Fitting an antibody Fv to a bacterial PAC domain-containing protein

A glutamine on a helix of this bacterial PAC domain-containing protein faces the heavy-chain loops of the starting antibody Fv. Beside it, a stretch of arginine, proline, methionine and threonine residues faces the light chain.

Target sequence: MLFDKMSADMVKALIETIPAEITVIDANDEVVGWNKHETRVFRRPMTAMGMNFRQCHPQKSLDLVERLVGELKAGTRDKATFWIDLEVVKGEPKHKMLIEFYALRDDKGNYLGCLEFTQDVQEIRELQGQRRLMD

Starting Fv: VH: EVQLQQSGAELVRAGSSVKMSCKASGYTFSKHYMNWVKQRPGQGLEWIGYIFTGSSTTKYNEKFKGKTTLTVDKSSSTAYMQLRSLTSEDSAVYFCARRDGGTQTFSFAYWGQGTTLTVSS VL: DIQMTQTTSSLSASLGDRVTISCRASQDIVEFLNWYQQKPDGTVSLLIYYADELQSGVPSRFSGSGSGTDYSLTISNLEQEDIATYFCQQSMMLHYTFGGGTKLEIK

Computed backbone of the complex, before any changes:
Amino acid sequence: MLFDKMSADMVKALIETIPAEITVIDANDEVVGWNKHETRVFRRPMTAMGMNFRQCHPQKSLDLVERLVGELKAGTRDKATFWIDLEVVKGEPKHKMLIEFYALRDDKGNYLGCLEFTQDVQEIRELQGQRRLMD
Amino acid sequence: EVQLQQSGAELVRAGSSVKMSCKASGYTFSKHYMNWVKQRPGQGLEWIGYIFTGSSTTKYNEKFKGKTTLTVDKSSSTAYMQLRSLTSEDSAVYFCARRDGGTQTFSFAYWGQGTTLTVSS
Amino acid sequence: DIQMTQTTSSLSASLGDRVTISCRASQDIVEFLNWYQQKPDGTVSLLIYYADELQSGVPSRFSGSGSGTDYSLTISNLEQEDIATYFCQQSMMLHYTFGGGTKLEIK
Repeated sequence: MLFDKMSADMVKALIETIPAEITVIDANDEVVGWNKHETRVFRRPMTAMGMNFRQCHPQKSLDLVERLVGELKAGTRDKATFWIDLEVVKGEPKHKMLIEFYALRDDKGNYLGCLEFTQDVQEIRELQGQRRLMD
Repeated sequence: EVQLQQSGAELVRAGSSVKMSCKASGYTFSKHYMNWVKQRPGQGLEWIGYIFTGSSTTKYNEKFKGKTTLTVDKSSSTAYMQLRSLTSEDSAVYFCARRDGGTQTFSFAYWGQGTTLTVSS
Repeated sequence: DIQMTQTTSSLSASLGDRVTISCRASQDIVEFLNWYQQKPDGTVSLLIYYADELQSGVPSRFSGSGSGTDYSLTISNLEQEDIATYFCQQSMMLHYTFGGGTKLEIK
């Protein structure tokens, strides 16, 4: 297996270090974990653990969420990507937030759940030129 | 329009059980959590538990485990709470409340009118 | 469990006044703090969620503030209909817990 030498502590550190906000949803549509609990932009209360993920989305987007989940489960879609402008700090200019959903599947293609992957891409959009290692 | 209509006041004897209802309208019943809250004078509001109406998955405040059973009937869009082994400490107003969804919306946005329970000895 | 404390149990004010109701959590609740209004007839409604977000349909004279463990509800330009009991509630951790309430009367 590609990850056979990684301890549980190494996997945890890897997930916490990824420069994105990750939320994992199981095949029963329940939240089973997230990274960066104390530092994320989309803060998660502990009451979100085990909750049906529909409750992590505004009512007005619920029909779209249902379509997305249905397509992920049916295998007709493996990912969705969208972005929003978010007031990360009140009174300051909004940041572009890139939000992606990925189906998680086993080796046989069975649906295991969904990965939500969110990035603040405001600074990435402003990169210019090159900066070399250790400059 | 979201509405939660609760069943009427109950007068019951100590030691018995009671089952009260909360009928929902104006939204997709099976996609939301229904919460129950107890209010006694001088003790404020206490969260009893919730049920996800689509799967019947429940979570209870430890104080109410063994006292309370939450159920749903999806065909009638109705949530139920049963209280057993009633004592005078169960005399209270009981509310149902729908938890609202959203990225930062972890609140009870809609409340029923309450059901008054009086337990007589 | 997270204990929610509203040290002022009752409060009297005049029409047109600005009043502030305080709520303290026993630990950091990261702005997962809601405010509810209970009218004298027993009716409960949501006013503020996530510490400072105004619920749809609630008059703009209501506002919320705070962070960490300390939160406030402010009512500007107090009106007769604001006679009620006000409860804070944390949604950071189960079990959901409420403050003891602050009863507001118009003198």

Every structure and binding outcome here comes from prediction, and none has been measured. Numbering runs sequentially along each chain rather than by an antibody scheme. Each mutant is compared with the parent sequence, meaning the best design so far.

What does light-chain S91T + Y96W do? Both original residues meet target T47, the serine through a backbone hydrogen bond and the tyrosine by packing.

Result: A predicted loss, so the parent sequence stays. The threonine keeps the bond, and the tryptophan hydrogen-bonds to target T47 and reaches M51. However, heavy-chain G102 loses its bond to target Q55, and light-chain L94 leaves target T47. The extra bulk may unsettle neighboring contacts.

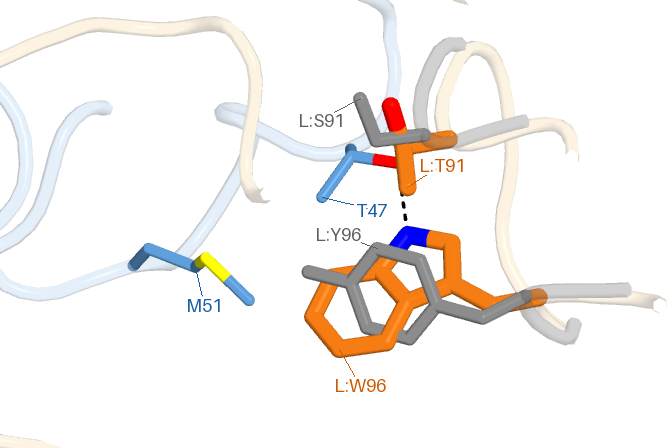
Light-chain S91T + Y96W beside target T47 and M51, with old side chains gray, new ones orange and target residues blue. Only one of the repeated predictions is pictured each time, with dashes for its possible hydrogen bonds; the text follows the consensus of the predictions, so the two can differ.

How does heavy-chain Y33S + G102L fare? The tyrosine lies against target M51, N52 and Q55 and hydrogen-bonds to the N52 backbone. The glycine bonds to target Q55, backbone to backbone.

Result: This mutant is less likely to bind, by the model, and is dropped. The serine only grazes target Q55, and the leucine finds no lasting contact. Losing either the ring's packing or the backbone bond could account for it.

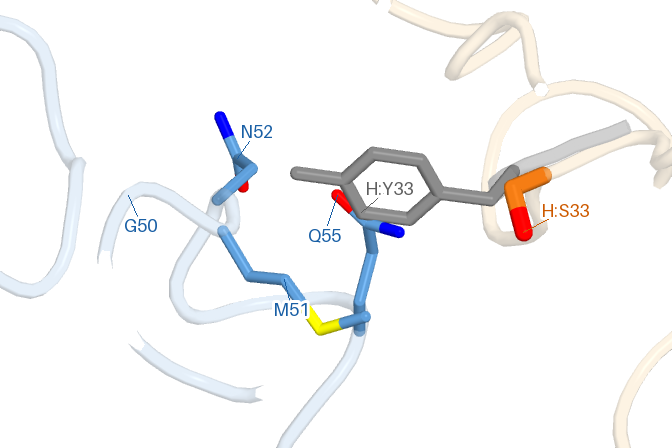
Heavy-chain Y33S beside target M51, N52 and Q55.

What follows from light-chain V30L + E53N + M92L? The valine rests on target R43 and the glutamate brushes target K90. The methionine covers target P45 and bonds to the backbone of M46 and T47.

Result: A large predicted loss leaves the parent sequence in place. Light-chain L30 scarcely reaches target R43 and light-chain N53 has no stable partner, while light-chain L92 keeps the methionine's contacts. These modest changes do not explain the size of the loss.

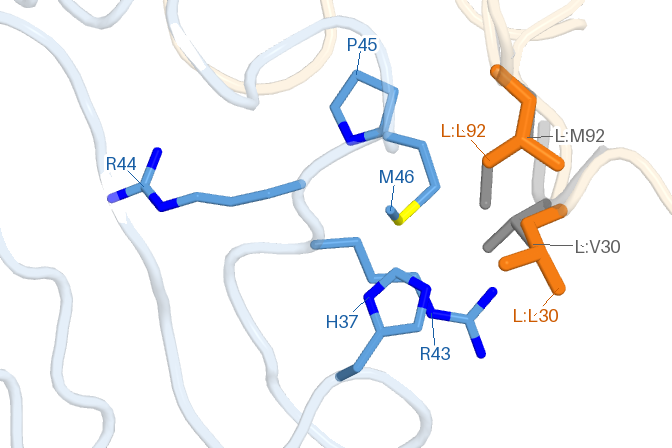
Light-chain V30L + M92L near target R43, P45 and M46.

Does heavy-chain K31R with light-chain Y50N + E53I change anything? The lysine touches target R54 and L62, bonds through its backbone to Q55 and forms a salt bridge with E66. The light-chain residues skim target R43 and K90, respectively.

Result: Predicted binding is about the same, and the parent sequence is kept. The arginine adds a salt bridge to target D63. Light-chain E31 gains one to target R43, while light-chain D52 loses its own to target K90. These exchanges may roughly cancel.

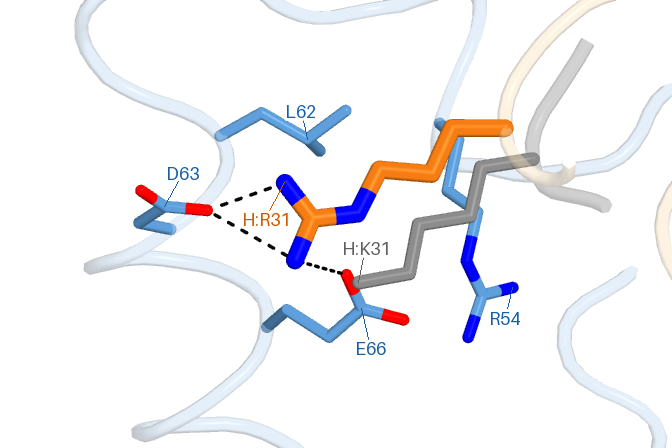
Heavy-chain K31R among target R54, L62, D63 and E66.

What about heavy-chain R99W with light-chain Y50F? The arginine lies against target M51 and hydrogen-bonds to Q55, while the tyrosine just reaches target R43.

Result: The model sees little difference, so neither substitution is retained. The tryptophan presses against target M51 and Q55, and the phenylalanine makes no lasting contact. Aromatic packing may be able to replace the arginine's hydrogen bond.

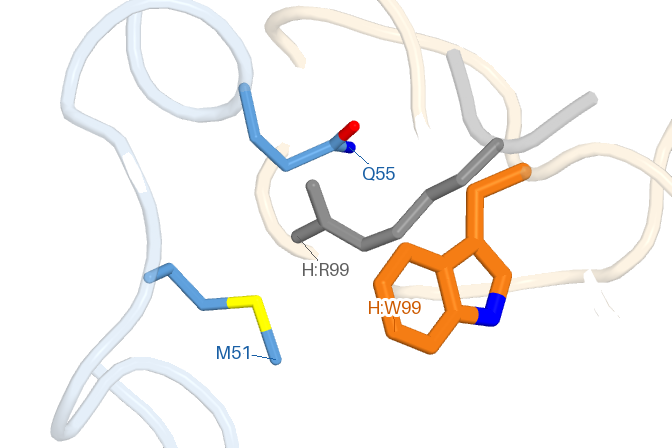
Heavy-chain R99W beside target M51 and Q55.

What is the effect of heavy-chain Y33R + T103S with light-chain Y50R? Heavy-chain Y33 covers target M51, N52 and Q55. The threonine lightly touches target F42, R43 and C56, and the light-chain tyrosine grazes target R43.

Result: The substitutions are predicted to impair binding severely and are discarded. The Fv cannot be placed reliably, so no new contacts can be read. Removing a well-packed ring and adding positive charge near an arginine-rich surface are both plausible causes.

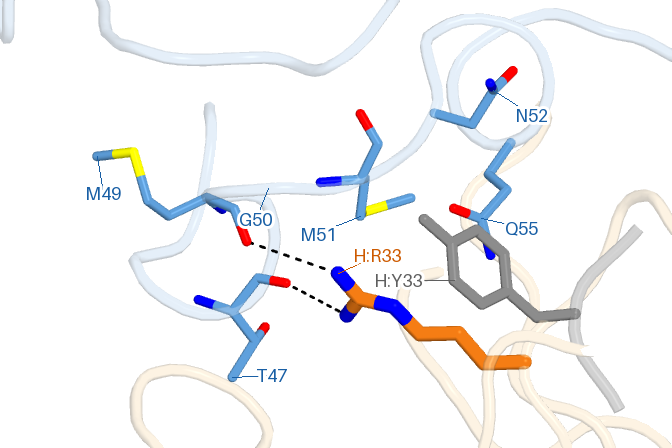
Heavy-chain Y33R with target M51, N52 and Q55.

How does heavy-chain Y50L + T103I with light-chain L94W compare? The tyrosine is at the edge of target M51, the threonine skims target F42, R43 and C56, and the leucine sits against target T47.

Result: It is about as likely to bind as the parent sequence, by the model, and is not adopted. The isoleucine settles on target F42 and the tryptophan maintains contact with target T47, while heavy-chain L50 has no steady partner. These positions seem to allow some variation in hydrophobic shape.

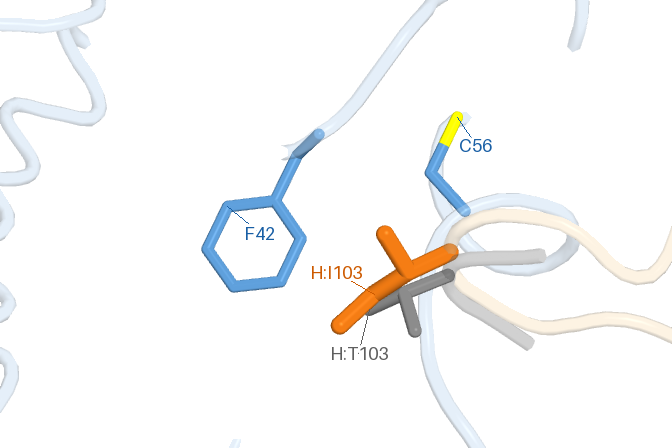
Heavy-chain T103I near target F42 and C56.

What happens with heavy-chain K31Q + Q104M and light-chain M92E? The lysine pairs with target E66 and contacts R54, Q55 and L62, whereas heavy-chain Q104 has no regular contact. Light-chain M92 meets target P45 and the backbone of M46 and T47.

Result: A predicted gain makes this the parent sequence. Heavy-chain Q31 hydrogen-bonds to target Q59 and E66, and heavy-chain M104 lies along target R43. Light-chain E92 keeps the backbone bonds and adds packing and a further hydrogen bond at target M46. Any of these could contribute, and their effects cannot be separated.

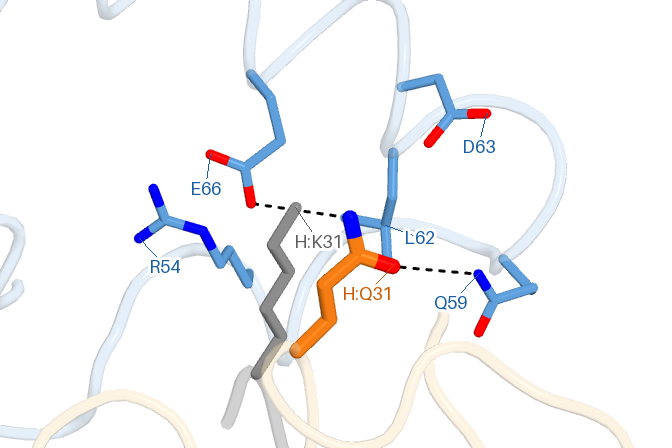
Heavy-chain K31Q among target Q59, L62 and E66.

Where does heavy-chain G101S + G102I with light-chain E92H lead? The first glycine brushes target Q55, H57 and P58, and the second bonds to the Q55 backbone. The glutamate holds target M46 and T47.

Result: Binding is predicted to be impaired, and the mutant is set aside. The serine bonds to the backbone of target Q59 and the histidine preserves the glutamate's contacts, but heavy-chain I102 and D100 no longer bond to target Q55. A branched side chain may prevent the loop shape that glycine allows.

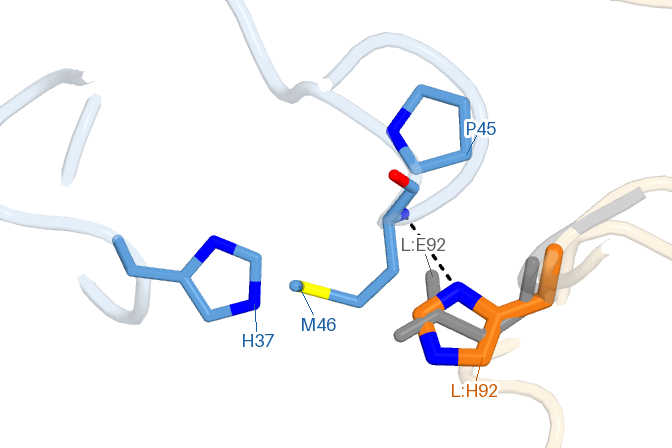
Light-chain E92H beside target H37, P45 and M46.

What comes of heavy-chain Y33F + R98Y with light-chain L94I? Heavy-chain Y33 combines ring packing with a hydrogen bond to the target N52 backbone. The arginine just reaches target Q59, and the leucine rests on target T47.

Result: By the model, this mutant is far less likely to bind, so the parent sequence stands. The phenylalanine keeps target M51 and Q55 but loses N52, as does heavy-chain F52. Heavy-chain Y98 has no stable contact, and the isoleucine's backbone bonds to target T47. The missing hydroxyl is a likely cause, though it is not tested alone.

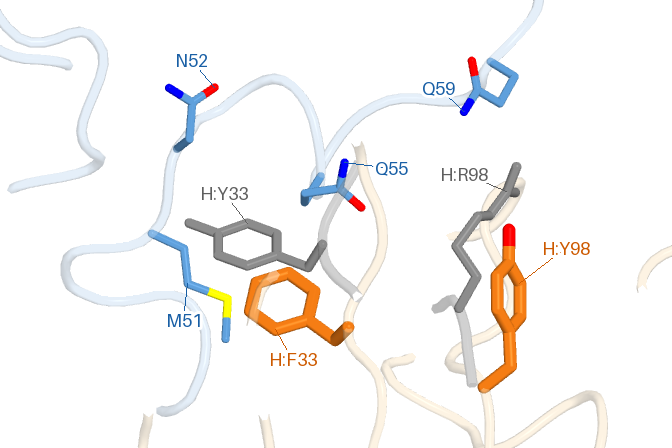
Heavy-chain Y33F + R98Y with target M51, N52, Q55 and Q59.

What does heavy-chain Y50F + G102N do? In the parent sequence, the tyrosine leans on target M51 and the glycine bonds to the backbone of target Q55.

Result: The pair is predicted to improve binding and is carried forward. The phenylalanine stays on target M51, a nonpolar partner that needs no hydroxyl. Heavy-chain N102 and G101 bond to the target Q59 backbone, and heavy-chain R99 gains hydrogen bonds to target Q55. Unlike leucine or isoleucine, asparagine may make up for the glycine's lost bond with a new one.

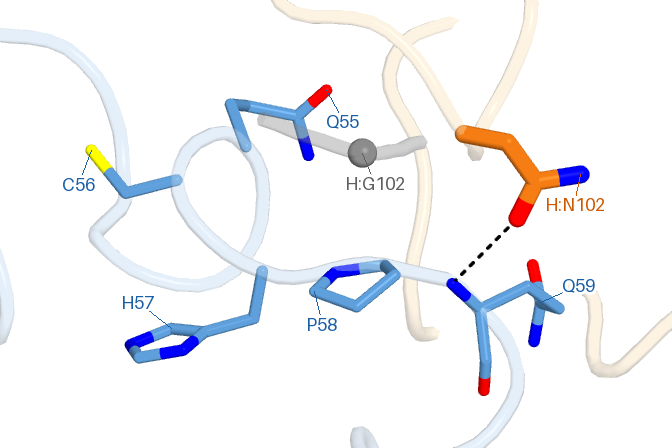
Heavy-chain G102N alongside target Q55 through Q59.

How does heavy-chain F106I with light-chain F32H + E92R turn out? Heavy-chain F106 spans target P45, T47, A48, M51 and Q55. Light-chain F32 covers target R44 and P45, and the glutamate holds target M46 and T47.

Result: The predicted loss is large, with no dependable model of the complex, and the mutant is dropped. Both phenyl rings around target P45 are gone and a nearby charge is reversed, either of which might disrupt the interface.

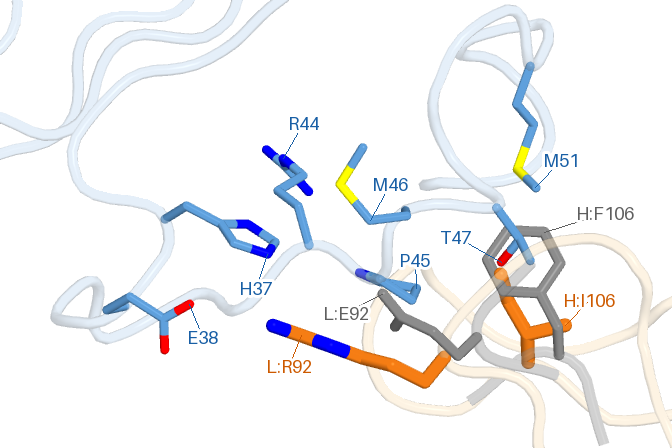
Heavy-chain F106I and light-chain E92R near target R44, P45, M46 and T47.

What about heavy-chain F50L + R99Y + F106L? The first phenylalanine touches target M51, the arginine hydrogen-bonds to target Q55, and the second phenylalanine stretches from target P45 to Q55.

Result: The model makes this mutant less likely to bind, and the parent sequence is unchanged. The tyrosine lies against target M51 and Q55, but heavy-chain L50 loses target M51 and heavy-chain L106 loses target A48. Heavy-chain Q31 also gives up hydrogen bonds. The leucines may fill the space less well than rings do.

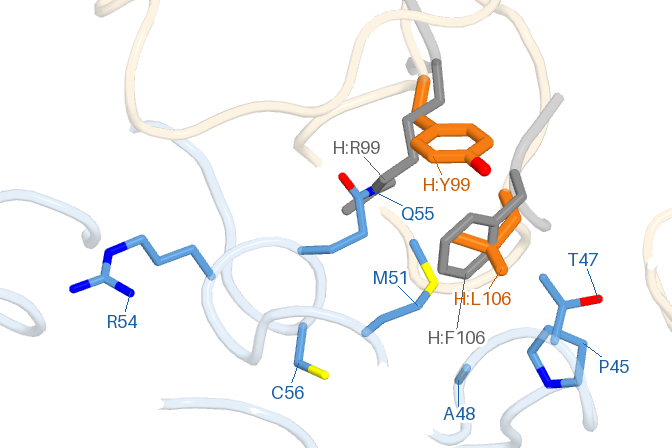
Heavy-chain R99Y + F106L among target P45, A48, M51 and Q55.

What is the effect of light-chain S91Y + E92W? Both original residues bond through their backbones to target T47, and the glutamate also engages target M46.

Result: Binding is predicted to be greatly impaired, and neither substitution is kept. No trustworthy arrangement of the complex emerges. Large rings probably crowd a loop that must come close enough to pair backbones with the target.

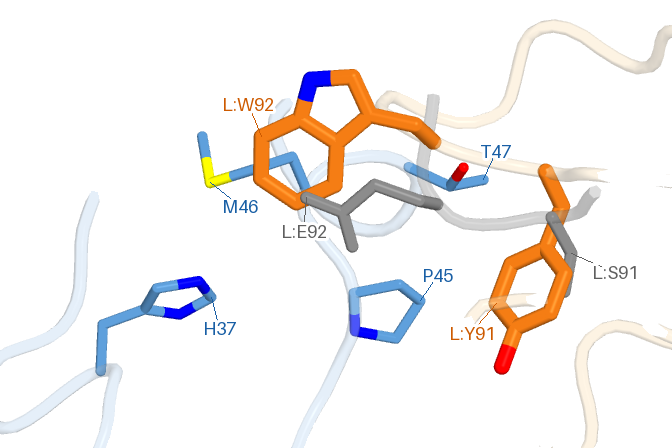
Light-chain S91Y + E92W laid onto the parent sequence's pose, near target P45, M46 and T47.

How does heavy-chain F106S with light-chain F32Q + E92L fare? The phenylalanines both lie against target P45, and the glutamate sits along target M46 and T47.

Result: This mutant is much less likely to bind, by the model, and is discarded. Its position on the target is too uncertain to assign contacts. No positive charge is added this time, which points toward lost aromatic packing, although removing the glutamate may also matter.

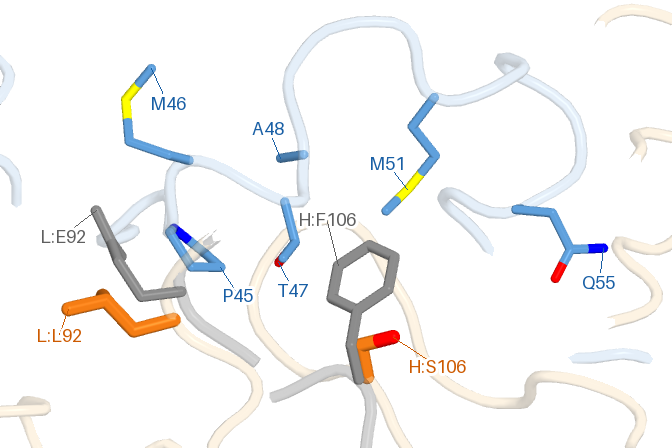
Heavy-chain F106S and light-chain E92L with target P45, M46, T47 and M51.

What follows from heavy-chain R99Y + N102G + T103G? The arginine hydrogen-bonds to target Q55, the asparagine bonds to the target Q59 backbone, and the threonine has no lasting contact.

Result: The mutant is more likely to bind, by the model, and becomes the parent sequence. The Fv shifts, with the tyrosine against target Q55 and heavy-chain G101 and G102 both bonding to that residue's backbone. Heavy-chain R98 gains a hydrogen bond to target Q59. Heavy-chain G103 has no steady partner but may help the loop bend. The same tyrosine appears in an earlier predicted loss, so its surroundings seem to matter.

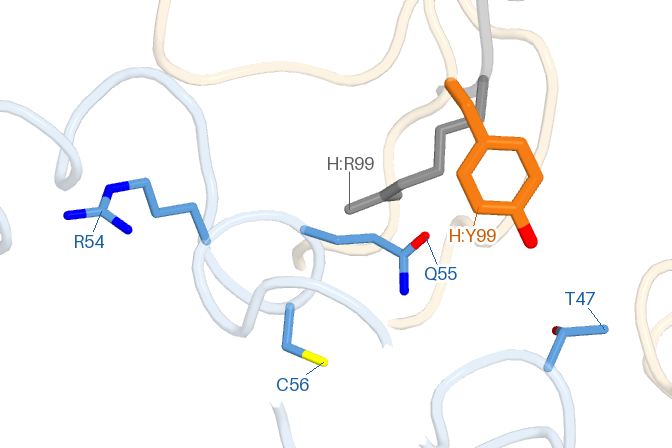
Heavy-chain R99Y near target R54, Q55 and C56.

What happens with heavy-chain G102P and light-chain E53D + L94G? The glycine bonds to the target Q55 backbone, the glutamate grazes target K90, and the leucine rests on target T47.

Result: A predicted loss, and the parent sequence is retained. The proline touches target Q55 and Q59, but the backbone bond disappears, as does that of heavy-chain G101. The aspartate forms a salt bridge with target R43, while light-chain G94 hardly reaches target T47. Proline's rigidity and lack of an amide hydrogen offer one explanation, and the lost leucine packing another.

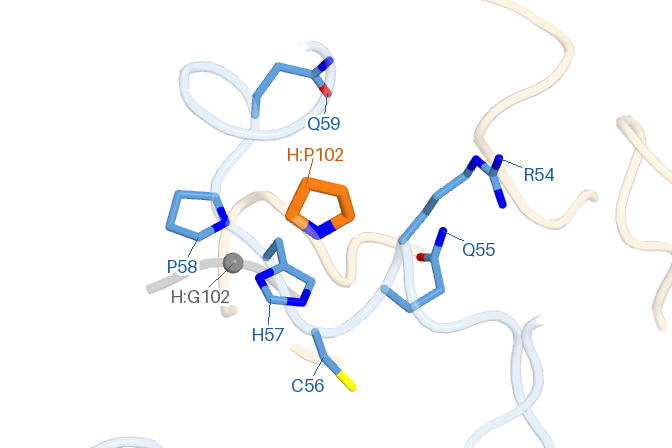
Heavy-chain G102P alongside target R54 through Q59.

The best design overall carries heavy-chain K31Q + Y50F + R99Y + T103G + Q104M and light-chain M92E. By the model, it is far more likely to bind than the starting Fv, and its interface is predicted with confidence.

Final Fv: VH: EVQLQQSGAELVRAGSSVKMSCKASGYTFSQHYMNWVKQRPGQGLEWIGFIFTGSSTTKYNEKFKGKTTLTVDKSSSTAYMQLRSLTSEDSAVYFCARYDGGGMTFSFAYWGQGTTLTVSS VL: DIQMTQTTSSLSASLGDRVTISCRASQDIVEFLNWYQQKPDGTVSLLIYYADELQSGVPSRFSGSGSGTDYSLTISNLEQEDIATYFCQQSEMLHYTFGGGTKLEIK

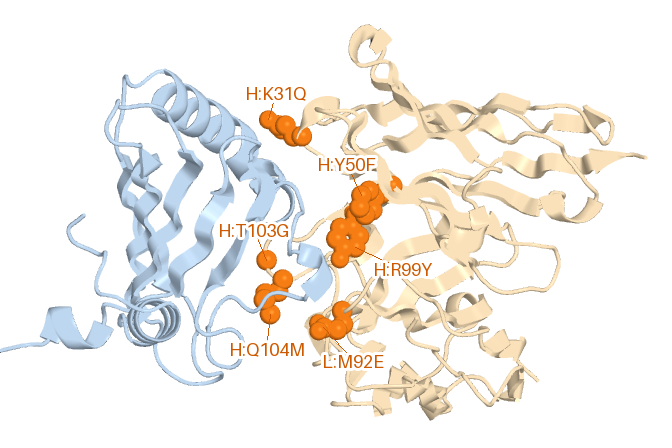
The whole final complex, with the target pale blue, the binder pale orange and side chains that differ from the start as orange spheres.

What does this target want from a binder? Because every mutant combines substitutions, the preferences at single positions are inferences. Around target M51, N52 and Q55, the predictions favor aromatic side chains: heavy-chain Y33 with its hydroxyl, supported by heavy-chain F50 and Y99. They also favor a glycine-rich turn at heavy-chain 101 to 103 that can bond to the target Q55 backbone, with asparagine a workable alternative at heavy-chain 102. A long polar side chain such as glutamine suits heavy-chain 31, facing target E66.

Along target F42 to T47, the predictions favor heavy-chain M104 against target F42 and R43, and the rings of heavy-chain F106 and light-chain F32 around target P45. A small light-chain S91 and an acidic light-chain E92 supply backbone hydrogen bonds to this stretch. The predictions disfavor replacing heavy-chain Y33 or either ring at target P45, putting leucine, isoleucine or proline at heavy-chain 102, enlarging light-chain 91, and giving up the glutamate at light-chain 92.